Researcher: The target is a DUF866 domain-containing protein from the CS clade.

Target sequence: MPTFLLMVKAELEGVASLAPAKGAHFCIDVRESAGSEERAGVYVTAADTHDLAGSKGSANFVMKFDKASKHEAYLNVLEIKGVTREITADDSGKFVPVIAFECRGLEPIAYHPEDEWLAKGAGGVAFDPVDLRDDWADFDEKAGEAVSVMGLEARFQLHKGK

Starting minibinder: MSLKKLVAAKISNLALGVKYGSDVAIGVAEELLEIVNDPDSDKELSSEIKKTTREIAYGTMEEEIDHEFMDEKFEEVRKLLAQ

Structure prediction before any mutation:
Amino acid sequence: MPTFLLMVKAELEGVASLAPAKGAHFCIDVRESAGSEERAGVYVTAADTHDLAGSKGSANFVMKFDKASKHEAYLNVLEIKGVTREITADDSGKFVPVIAFECRGLEPIAYHPEDEWLAKGAGGVAFDPVDLRDDWADFDEKAGEAVSVMGLEARFQLHKGK
Amino acid sequence: MSLKKLVAAKISNLALGVKYGSDVAIGVAEELLEIVNDPDSDKELSSEIKKTTREIAYGTMEEEIDHEFMDEKFEEVRKLLAQ
Repeated sequence: MPTFLLMVKAELEGVASLAPAKGAHFCIDVRESAGSEERAGVYVTAADTHDLAGSKGSANFVMKFDKASKHEAYLNVLEIKGVTREITADDSGKFVPVIAFECRGLEPIAYHPEDEWLAKGAGGVAFDPVDLRDDWADFDEKAGEAVSVMGLEARFQLHKGK
Repeated sequence: MSLKKLVAAKISNLALGVKYGSDVAIGVAEELLEIVNDPDSDKELSSEIKKTTREIAYGTMEEEIDHEFMDEKFEEVRKLLAQ
């Protein structure tokens, strides 16, 4: 079952850490693994659990690409120890794997950032939520400095390290 | 995360599940009913959002889904949630 890393790059100022919120809804576009169908704007979250047909397990997200299909595509949201991590100040301008999607029957093809991000300023101020639909800026009162997350880019990378 | 965002995300996924016959659509509809029937939802959700969400949830549970009605209600609730 293939696993895809959500790779995120942004220019950081005054930000010690940036990560998806616990239980964040990731807005993604997906494509059919063995066909040509695409679906835009689906929401996936580790906070949802759905039983799979035939009682073999569960998944965080389940869908069909065609009403006539007998099988469902599904996705799980997971963290991979030693692989997925928060973005830190040293990562400014570099792609970081922030979360992983384990997929059957579908593949993620685009990510659309929204407002379920958390940041900490260098002074220790927590910012929740951080809305990354566009460039974000705020003020770290403890450091007395501006903070920002600018120019966010995202892409999916097949996880090959296992 | 705001309650409006949670409802919007579940509505988006439910619309897909209703259109393509996902086995989990009824479960998502039930989750939406739990959200809008919780008294605390009054703090963040208008009565119009709650009413339209209930119409969508019960429409999902019909033996034969009225897709024209459902499409109209999905469009309506998306506009309400975007306000």

Every structure and outcome here comes from computer prediction, not from an assay.

The first candidate is p.Ala9Arg. The binder's Ala9, in helix 1, rests against target His25 and Tyr43. What happens?

Modeller: It scores far below the starting design, which remains the incumbent. No reliable bound arrangement emerges. Arginine is much longer than alanine and may be hard to accommodate, but there are no dependable contacts to confirm that.

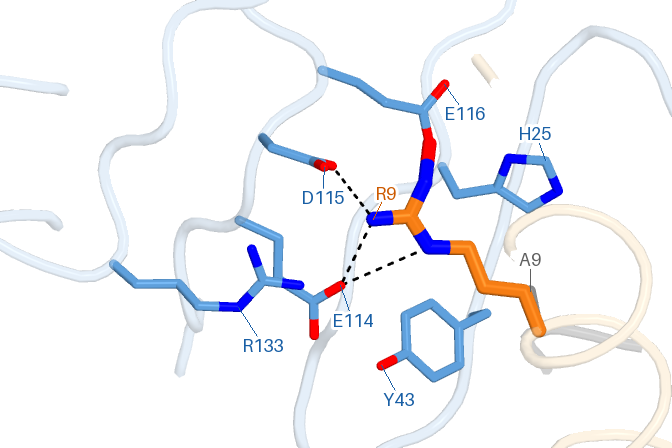
The change p.Ala9Arg near target His25, Tyr43 and Glu114 to Glu116, with the old side chain gray, the new one orange and target residues blue. Here and below, any dashes link polar atoms that lie close in one sampled model; only those that persist from model to model count as bonds in the text.

Researcher: What about p.Ser12Pro? Binder Ser12, also in helix 1, hydrogen-bonds to the backbone of target Gly41 and lies against Tyr43.

Modeller: The calculation strongly disfavors it and cannot place the binder with confidence. Proline cannot donate that hydrogen bond and tends to bend helices, either of which might matter in this design.

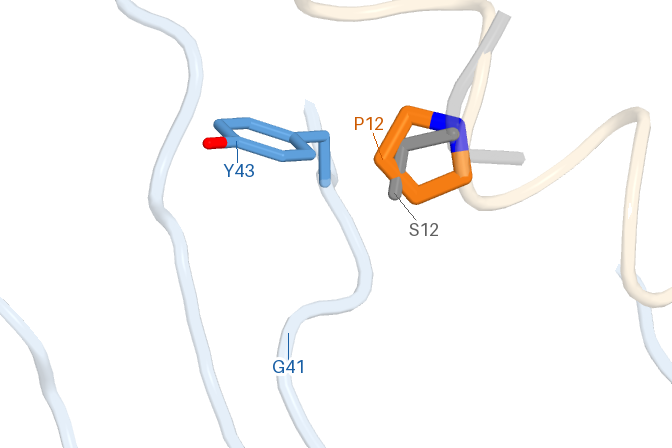
The change p.Ser12Pro, overlaid on the earlier pose, with target Gly41 and Tyr43.

Researcher: Next is p.Leu3Asp + p.Ala9Arg + p.Asp23Ser. In the binder, Leu3 has no lasting target contact, and Ala9 touches target His25 and Tyr43. Asp23, in the loop after helix 1, makes a backbone hydrogen bond to target Glu72 while pressing a like charge against it.

Modeller: This is predicted to bind better and becomes the incumbent. Arg9 retains the packing and adds salt bridges to target Glu114, Asp115 and Glu116, though binder Lys5 gives up its bridges to the two glutamates. Ser23 keeps the backbone bond and adds another hydrogen bond to Glu72, while Asp3 has no steady partner. Relief of charge repulsion may help, but no single change can take the credit. Since Arg9 alone was disfavored, its effect seems to depend on its companions.

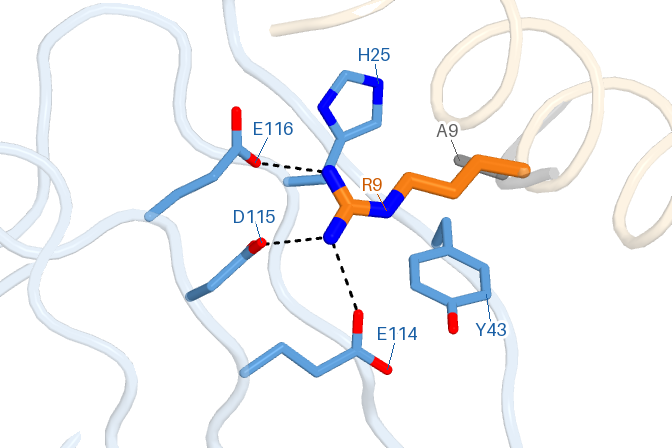
The change p.Ala9Arg with target His25, Tyr43, Glu114, Asp115 and Glu116.

Researcher: From there, consider p.Arg9Gln + p.Ser22Phe + p.Ser23Lys. Binder Arg9 bridges that acidic patch, loop residue Ser22 grazes target Val62 to Lys64 and Glu72, and Ser23 bonds to Glu72.

Modeller: It scores far below the incumbent, with no trustworthy complex. Glutamine cannot form salt bridges, and two large side chains may crowd the loop, even though lysine complements Glu72 in charge. These effects can't be separated.

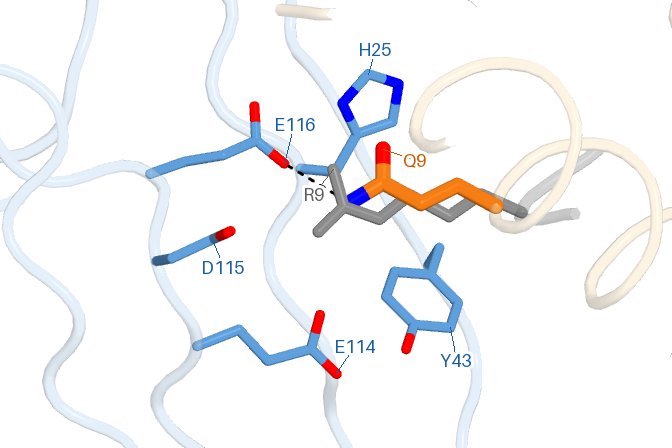
The change p.Arg9Gln with target His25, Tyr43 and Glu114 to Glu116.

Researcher: And p.Leu6Ile + p.Val24Ile? Binder Leu6, in helix 1, only brushes target His25. Val24, in helix 2, sits against target His50 and Val62.

Modeller: The pair is predicted to be very harmful, leaving the binding position uncertain. Both changes are chemically mild, and the contacts don't explain the size of the effect. Extra bulk at 24 or altered branching at 6 could contribute.

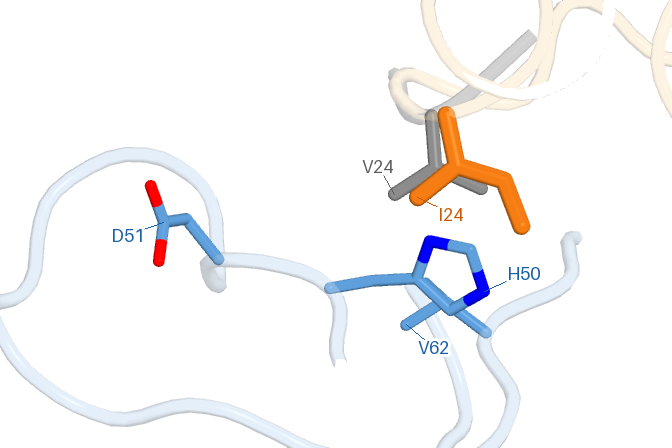
The change p.Val24Ile with target His50, Asp51 and Val62.

Researcher: How does p.Arg9Leu fare? The binder's arginine touches target His25 and Tyr43 and pairs with the three acidic residues.

Modeller: It is predicted to bind worse. Leu9 still lies against both rings, but its position loses all three salt bridges. Binder Lys5 regains one with target Glu114, and binder Met1 regains contact with Glu116, apparently without making up the difference. In this background, charge seems to add something beyond packing.

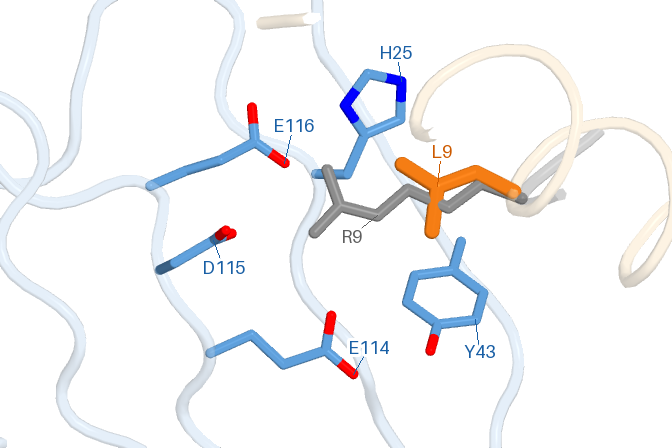
The change p.Arg9Leu with target His25, Tyr43 and Glu114 to Glu116.

Researcher: Now p.Arg9Ala + p.Gly21Leu + p.Val28Tyr. Binder Arg9 has the same partners, Gly21 in the loop skims target Lys64, and Val28 in helix 2 skims target His50.

Modeller: This is heavily disfavored, and no dependable docking appears. Alanine gives up the salt bridges, but the starting design docked with it, so I suspect the other changes too. Glycine permits turns that leucine resists, and tyrosine needs far more room than valine.

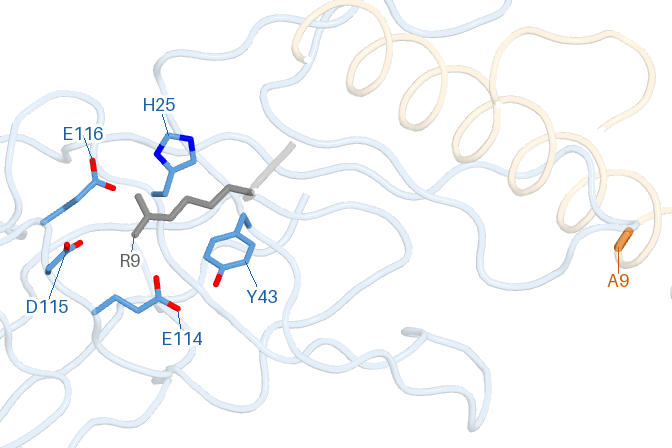
The change p.Arg9Ala, overlaid on the earlier pose, with target His25, Tyr43 and Glu114 to Glu116.

Researcher: What about p.Ser12Pro + p.Glu75Ala? In the incumbent, binder Ser12 lies against target Tyr43, without a steady bond to Gly41. Glu75, in helix 4, has no regular target partner.

Modeller: It scores above the incumbent and replaces it. Pro12 rests on Tyr43, and Ala75 makes no steady contact. Binder Asn13 gains packing against target Phe61, while binder Leu16 loses it against target Met63. Proline's ring can sit well on an aromatic side chain, and it now has no hydrogen bond to Gly41 to sacrifice. That might explain the contrast with the earlier proline candidate, but Ala75 may contribute too.

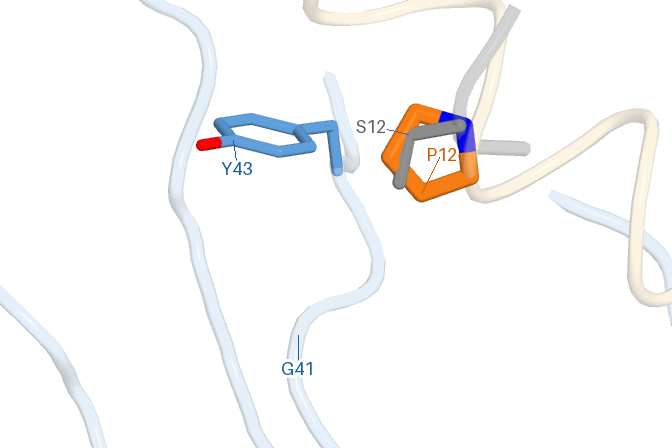
The change p.Ser12Pro with target Gly41 and Tyr43.

Researcher: Next comes p.Arg9Tyr + p.Ser23Asp. Binder Arg9 still meets the two rings and the acidic patch, close to target Arg133, and Ser23 bonds to target Glu72.

Modeller: It is predicted to diminish binding sharply, and the binder has no clear placement. Removing a positive charge from one acidic site and adding a negative charge at another could both hurt.

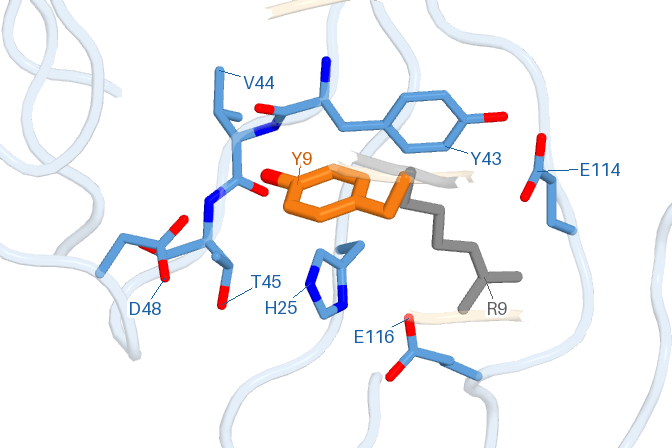
The change p.Arg9Tyr, overlaid on the earlier pose, with target residues including His25, Tyr43, Glu114 and Glu116.

Researcher: And p.Tyr20Val? Binder Tyr20, at the end of helix 1, hydrogen-bonds to target Arg39 and lies against Arg39, Lys64, Phe65 and Asp66. Its backbone also bonds to Lys64.

Modeller: That scores far below the incumbent, without a convincing complex. Valine probably cannot span the surface that the ring covers, and it has no hydroxyl to offer Arg39.

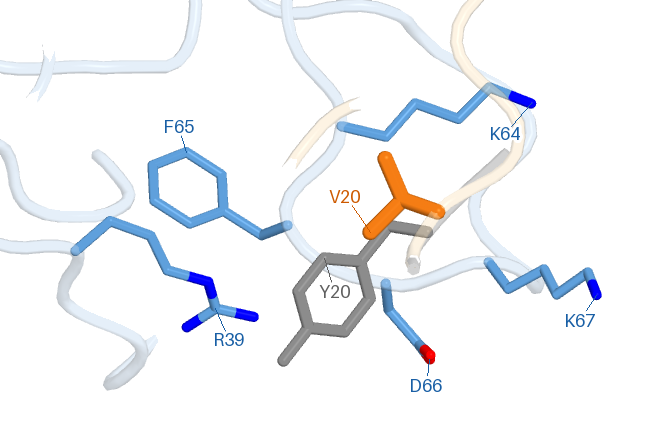
The change p.Tyr20Val with target Arg39 and Lys64 to Lys67.

Researcher: What does p.Ser23Asp do alone? Binder Ser23 bonds to target Glu72 through both backbone and side chain.

Modeller: The calculation strongly disfavors it, and the docking becomes unreliable. Aspartate would restore a negative charge beside Glu72, so repulsion is the likely cause. The starting design docked despite that pairing, but this result supports serine in the current background.

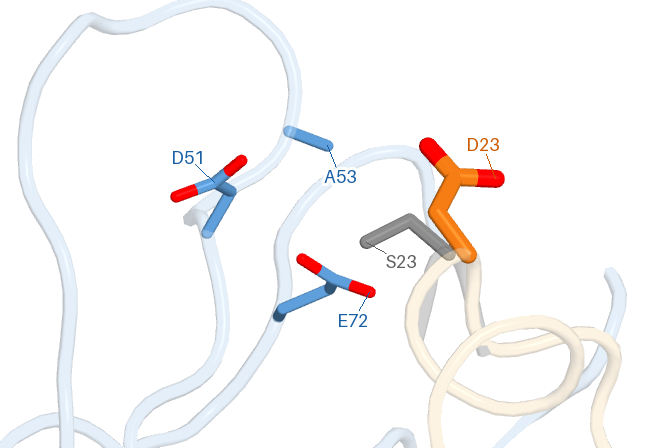
The change p.Ser23Asp with target Asp51, Ala53 and Glu72.

Researcher: How about p.Tyr20Ala? The binder's tyrosine lies between target Arg39 and the Lys64 to Asp66 loop.

Modeller: It is predicted to bind far worse, with no settled binding position. Alanine suits helices better than valine does, yet both are disfavored. That points to the missing ring or hydroxyl more than to helix stability.

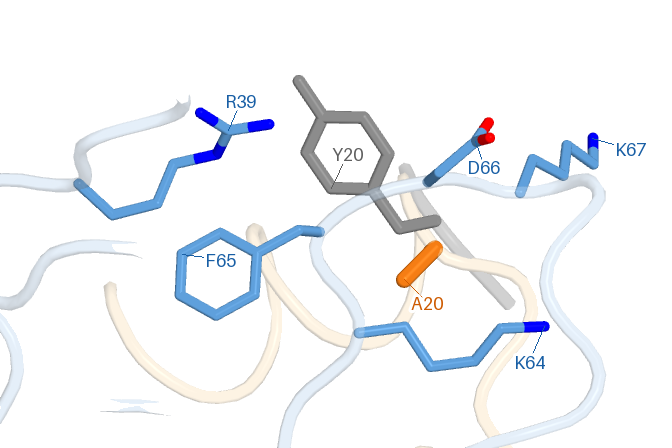
The change p.Tyr20Ala, overlaid on the earlier pose, with target Arg39 and Lys64 to Lys67.

Researcher: Consider p.Leu16Tyr + p.Gly21Tyr + p.Ser23His. Binder Leu16, in helix 1, leans on target Arg39, Gly21 lightly touches target Lys64, and Ser23 bonds to target Glu72.

Modeller: The combination is predicted to be very harmful and yields no credible complex. Three added rings may overcrowd this end of the interface, though I can't single one out.

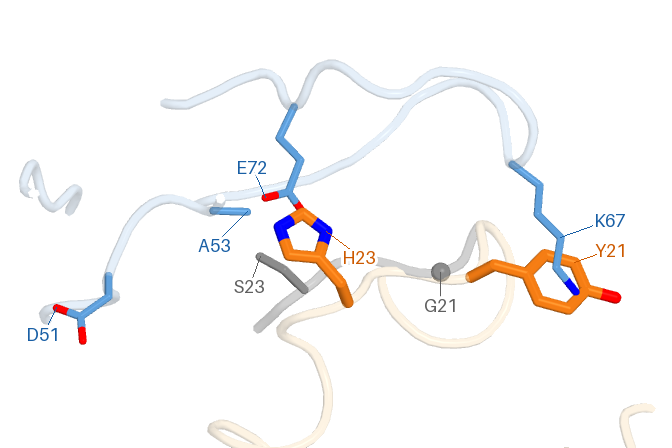
The changes p.Ser23His and p.Gly21Tyr, overlaid on the earlier pose, with target Asp51, Ala53, Lys67 and Glu72.

Researcher: Then p.Arg9Met + p.Ser23Leu + p.Val24Ile? Binder Arg9 and Ser23 hold their acidic partners, and Val24 contacts target His50 and Val62.

Modeller: It scores far below the incumbent, and its placement is uncertain. Methionine has length without charge, and leucine has no hydroxyl, so polar contacts are probably lost at two sites. The share due to Ile24 is unknown.

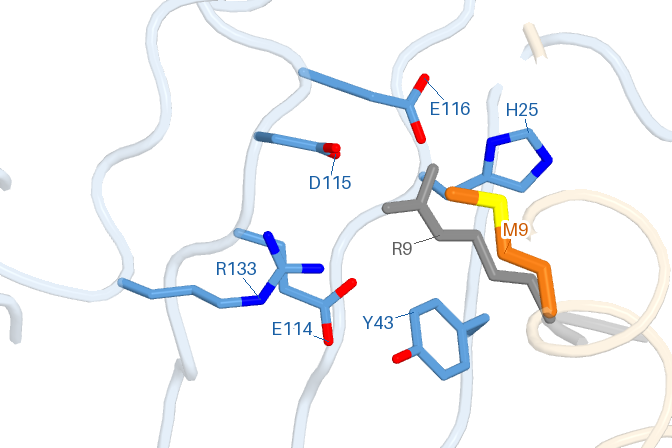
The change p.Arg9Met with target His25, Tyr43, Glu114 to Glu116 and Arg133.

Researcher: What about p.Pro12Phe? Binder Pro12 rests on target Tyr43.

Modeller: This is predicted to diminish binding greatly, leaving no reliable arrangement. Serine and proline, both compact, have each fitted here, so phenylalanine may be too large for the space beside the target strand.

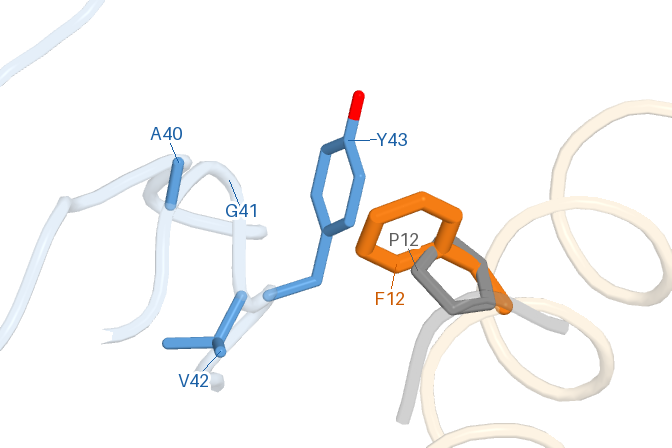
The change p.Pro12Phe with target Ala40, Gly41, Val42 and Tyr43.

Researcher: And p.Leu16Ile + p.Val24Lys? Binder Leu16 touches target Arg39, while Val24 sits against target His50 and Val62.

Modeller: The pair is strongly disfavored, with no dependable complex. Lysine would bring a long, charged side chain to a largely nonpolar contact, and isoleucine branches closer to the helix backbone than leucine. Either might disturb the fit.

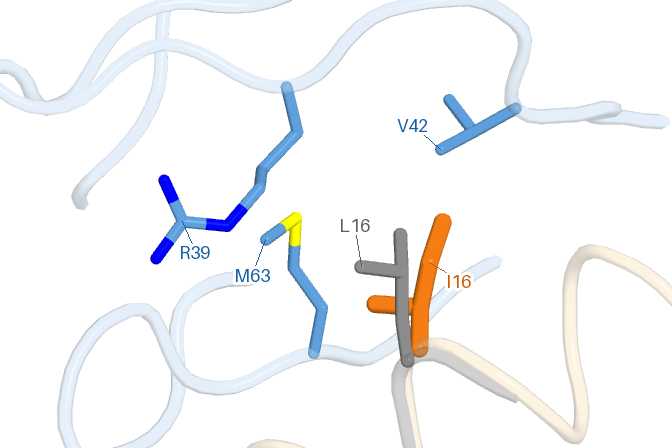
The change p.Leu16Ile, overlaid on the earlier pose, with target Arg39, Val42 and Met63.

Researcher: Next is p.Tyr58Glu. Binder Tyr58, in helix 3, has no persistent contact with the target.

Modeller: It is predicted to boost binding greatly and becomes the incumbent. Glu58 has no steady target partner either, so the contacts don't explain the gain. An effect on the binder's own fold or overall charge is possible, but speculative.

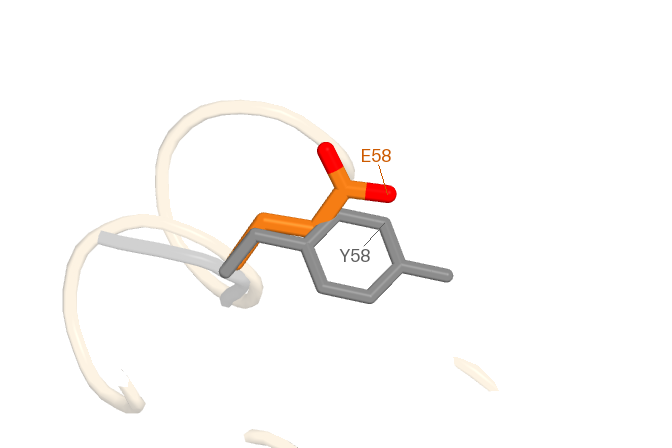
The change p.Tyr58Glu, with no target residue near enough to be drawn.

Researcher: And p.Ser22Lys? In the incumbent, binder Ser22 hydrogen-bonds to target Glu72.

Modeller: It is predicted to bind far worse, and the binder can't be placed reliably. Although lysine is opposite in charge to Glu72, it may be too long to replace serine's close contact, and target Lys64 is nearby.

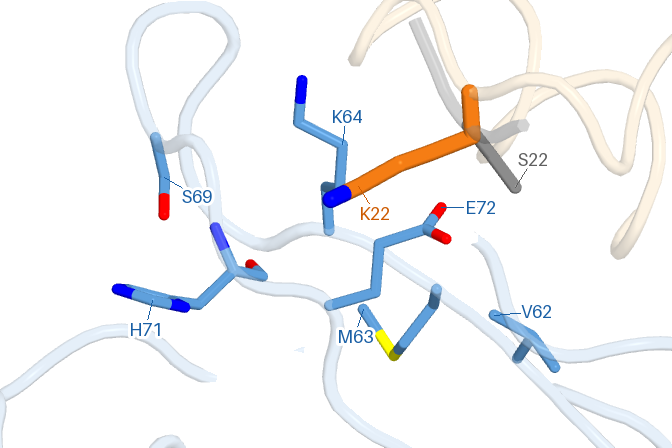
The change p.Ser22Lys, overlaid on the earlier pose, with target residues including Val62, Lys64 and Glu72.

Researcher: Which design comes out best overall?

Modeller: The one carrying p.Leu3Asp + p.Ala9Arg + p.Ser12Pro + p.Asp23Ser + p.Tyr58Glu + p.Glu75Ala. It scores far above the start, and its interface is predicted with confidence.

Its sequence is: MSDKKLVARKIPNLALGVKYGSSVAIGVAEELLEIVNDPDSDKELSSEIKKTTREIAEGTMEEEIDHEFMDEKFAEVRKLLAQ

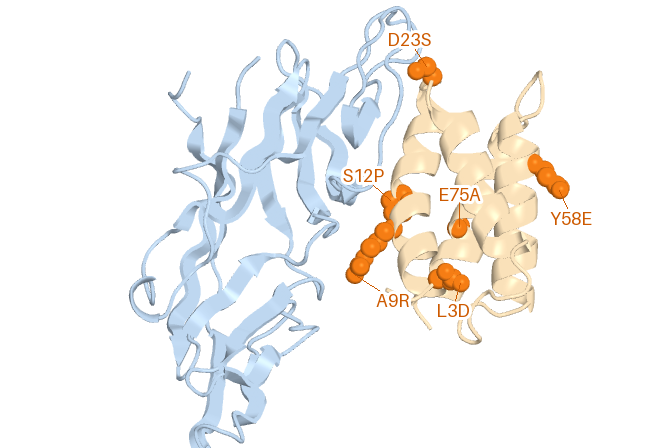
The whole final complex, with the target pale blue, the binder pale orange and side chains that differ from the start as orange spheres.

Researcher: So what does this target want from a binder?

Modeller: The predictions favor an interface carried by helix 1, the following loop and the start of helix 2. At binder position 9, they favor arginine, which lies against target His25 and Tyr43 and reaches Glu114 to Glu116. At 12, they favor a compact residue against Tyr43. Both Arg9 and Pro12 were disfavored as lone changes to the start, so their context matters. At 20, they favor tyrosine, covering target Arg39 and the Lys64 to Asp66 loop. At 22 and 23, they favor small hydrogen-bonding side chains facing target Glu72. Away from the interface, they favor glutamate over tyrosine at 58.

The best design also keeps Leu16, Gly21 and Val24, though these were only changed alongside other residues. Binder Asn13 bonds to the backbone of target Tyr43, and binder Lys5 and Lys10 pair with target Asp115 and Asp48, but none of those three was varied.

The calculation argues against a negative charge at binder position 23, bulk at 12 or in the loop, a small nonpolar residue in place of Tyr20, and removing the charge at 9 once its salt bridges have formed.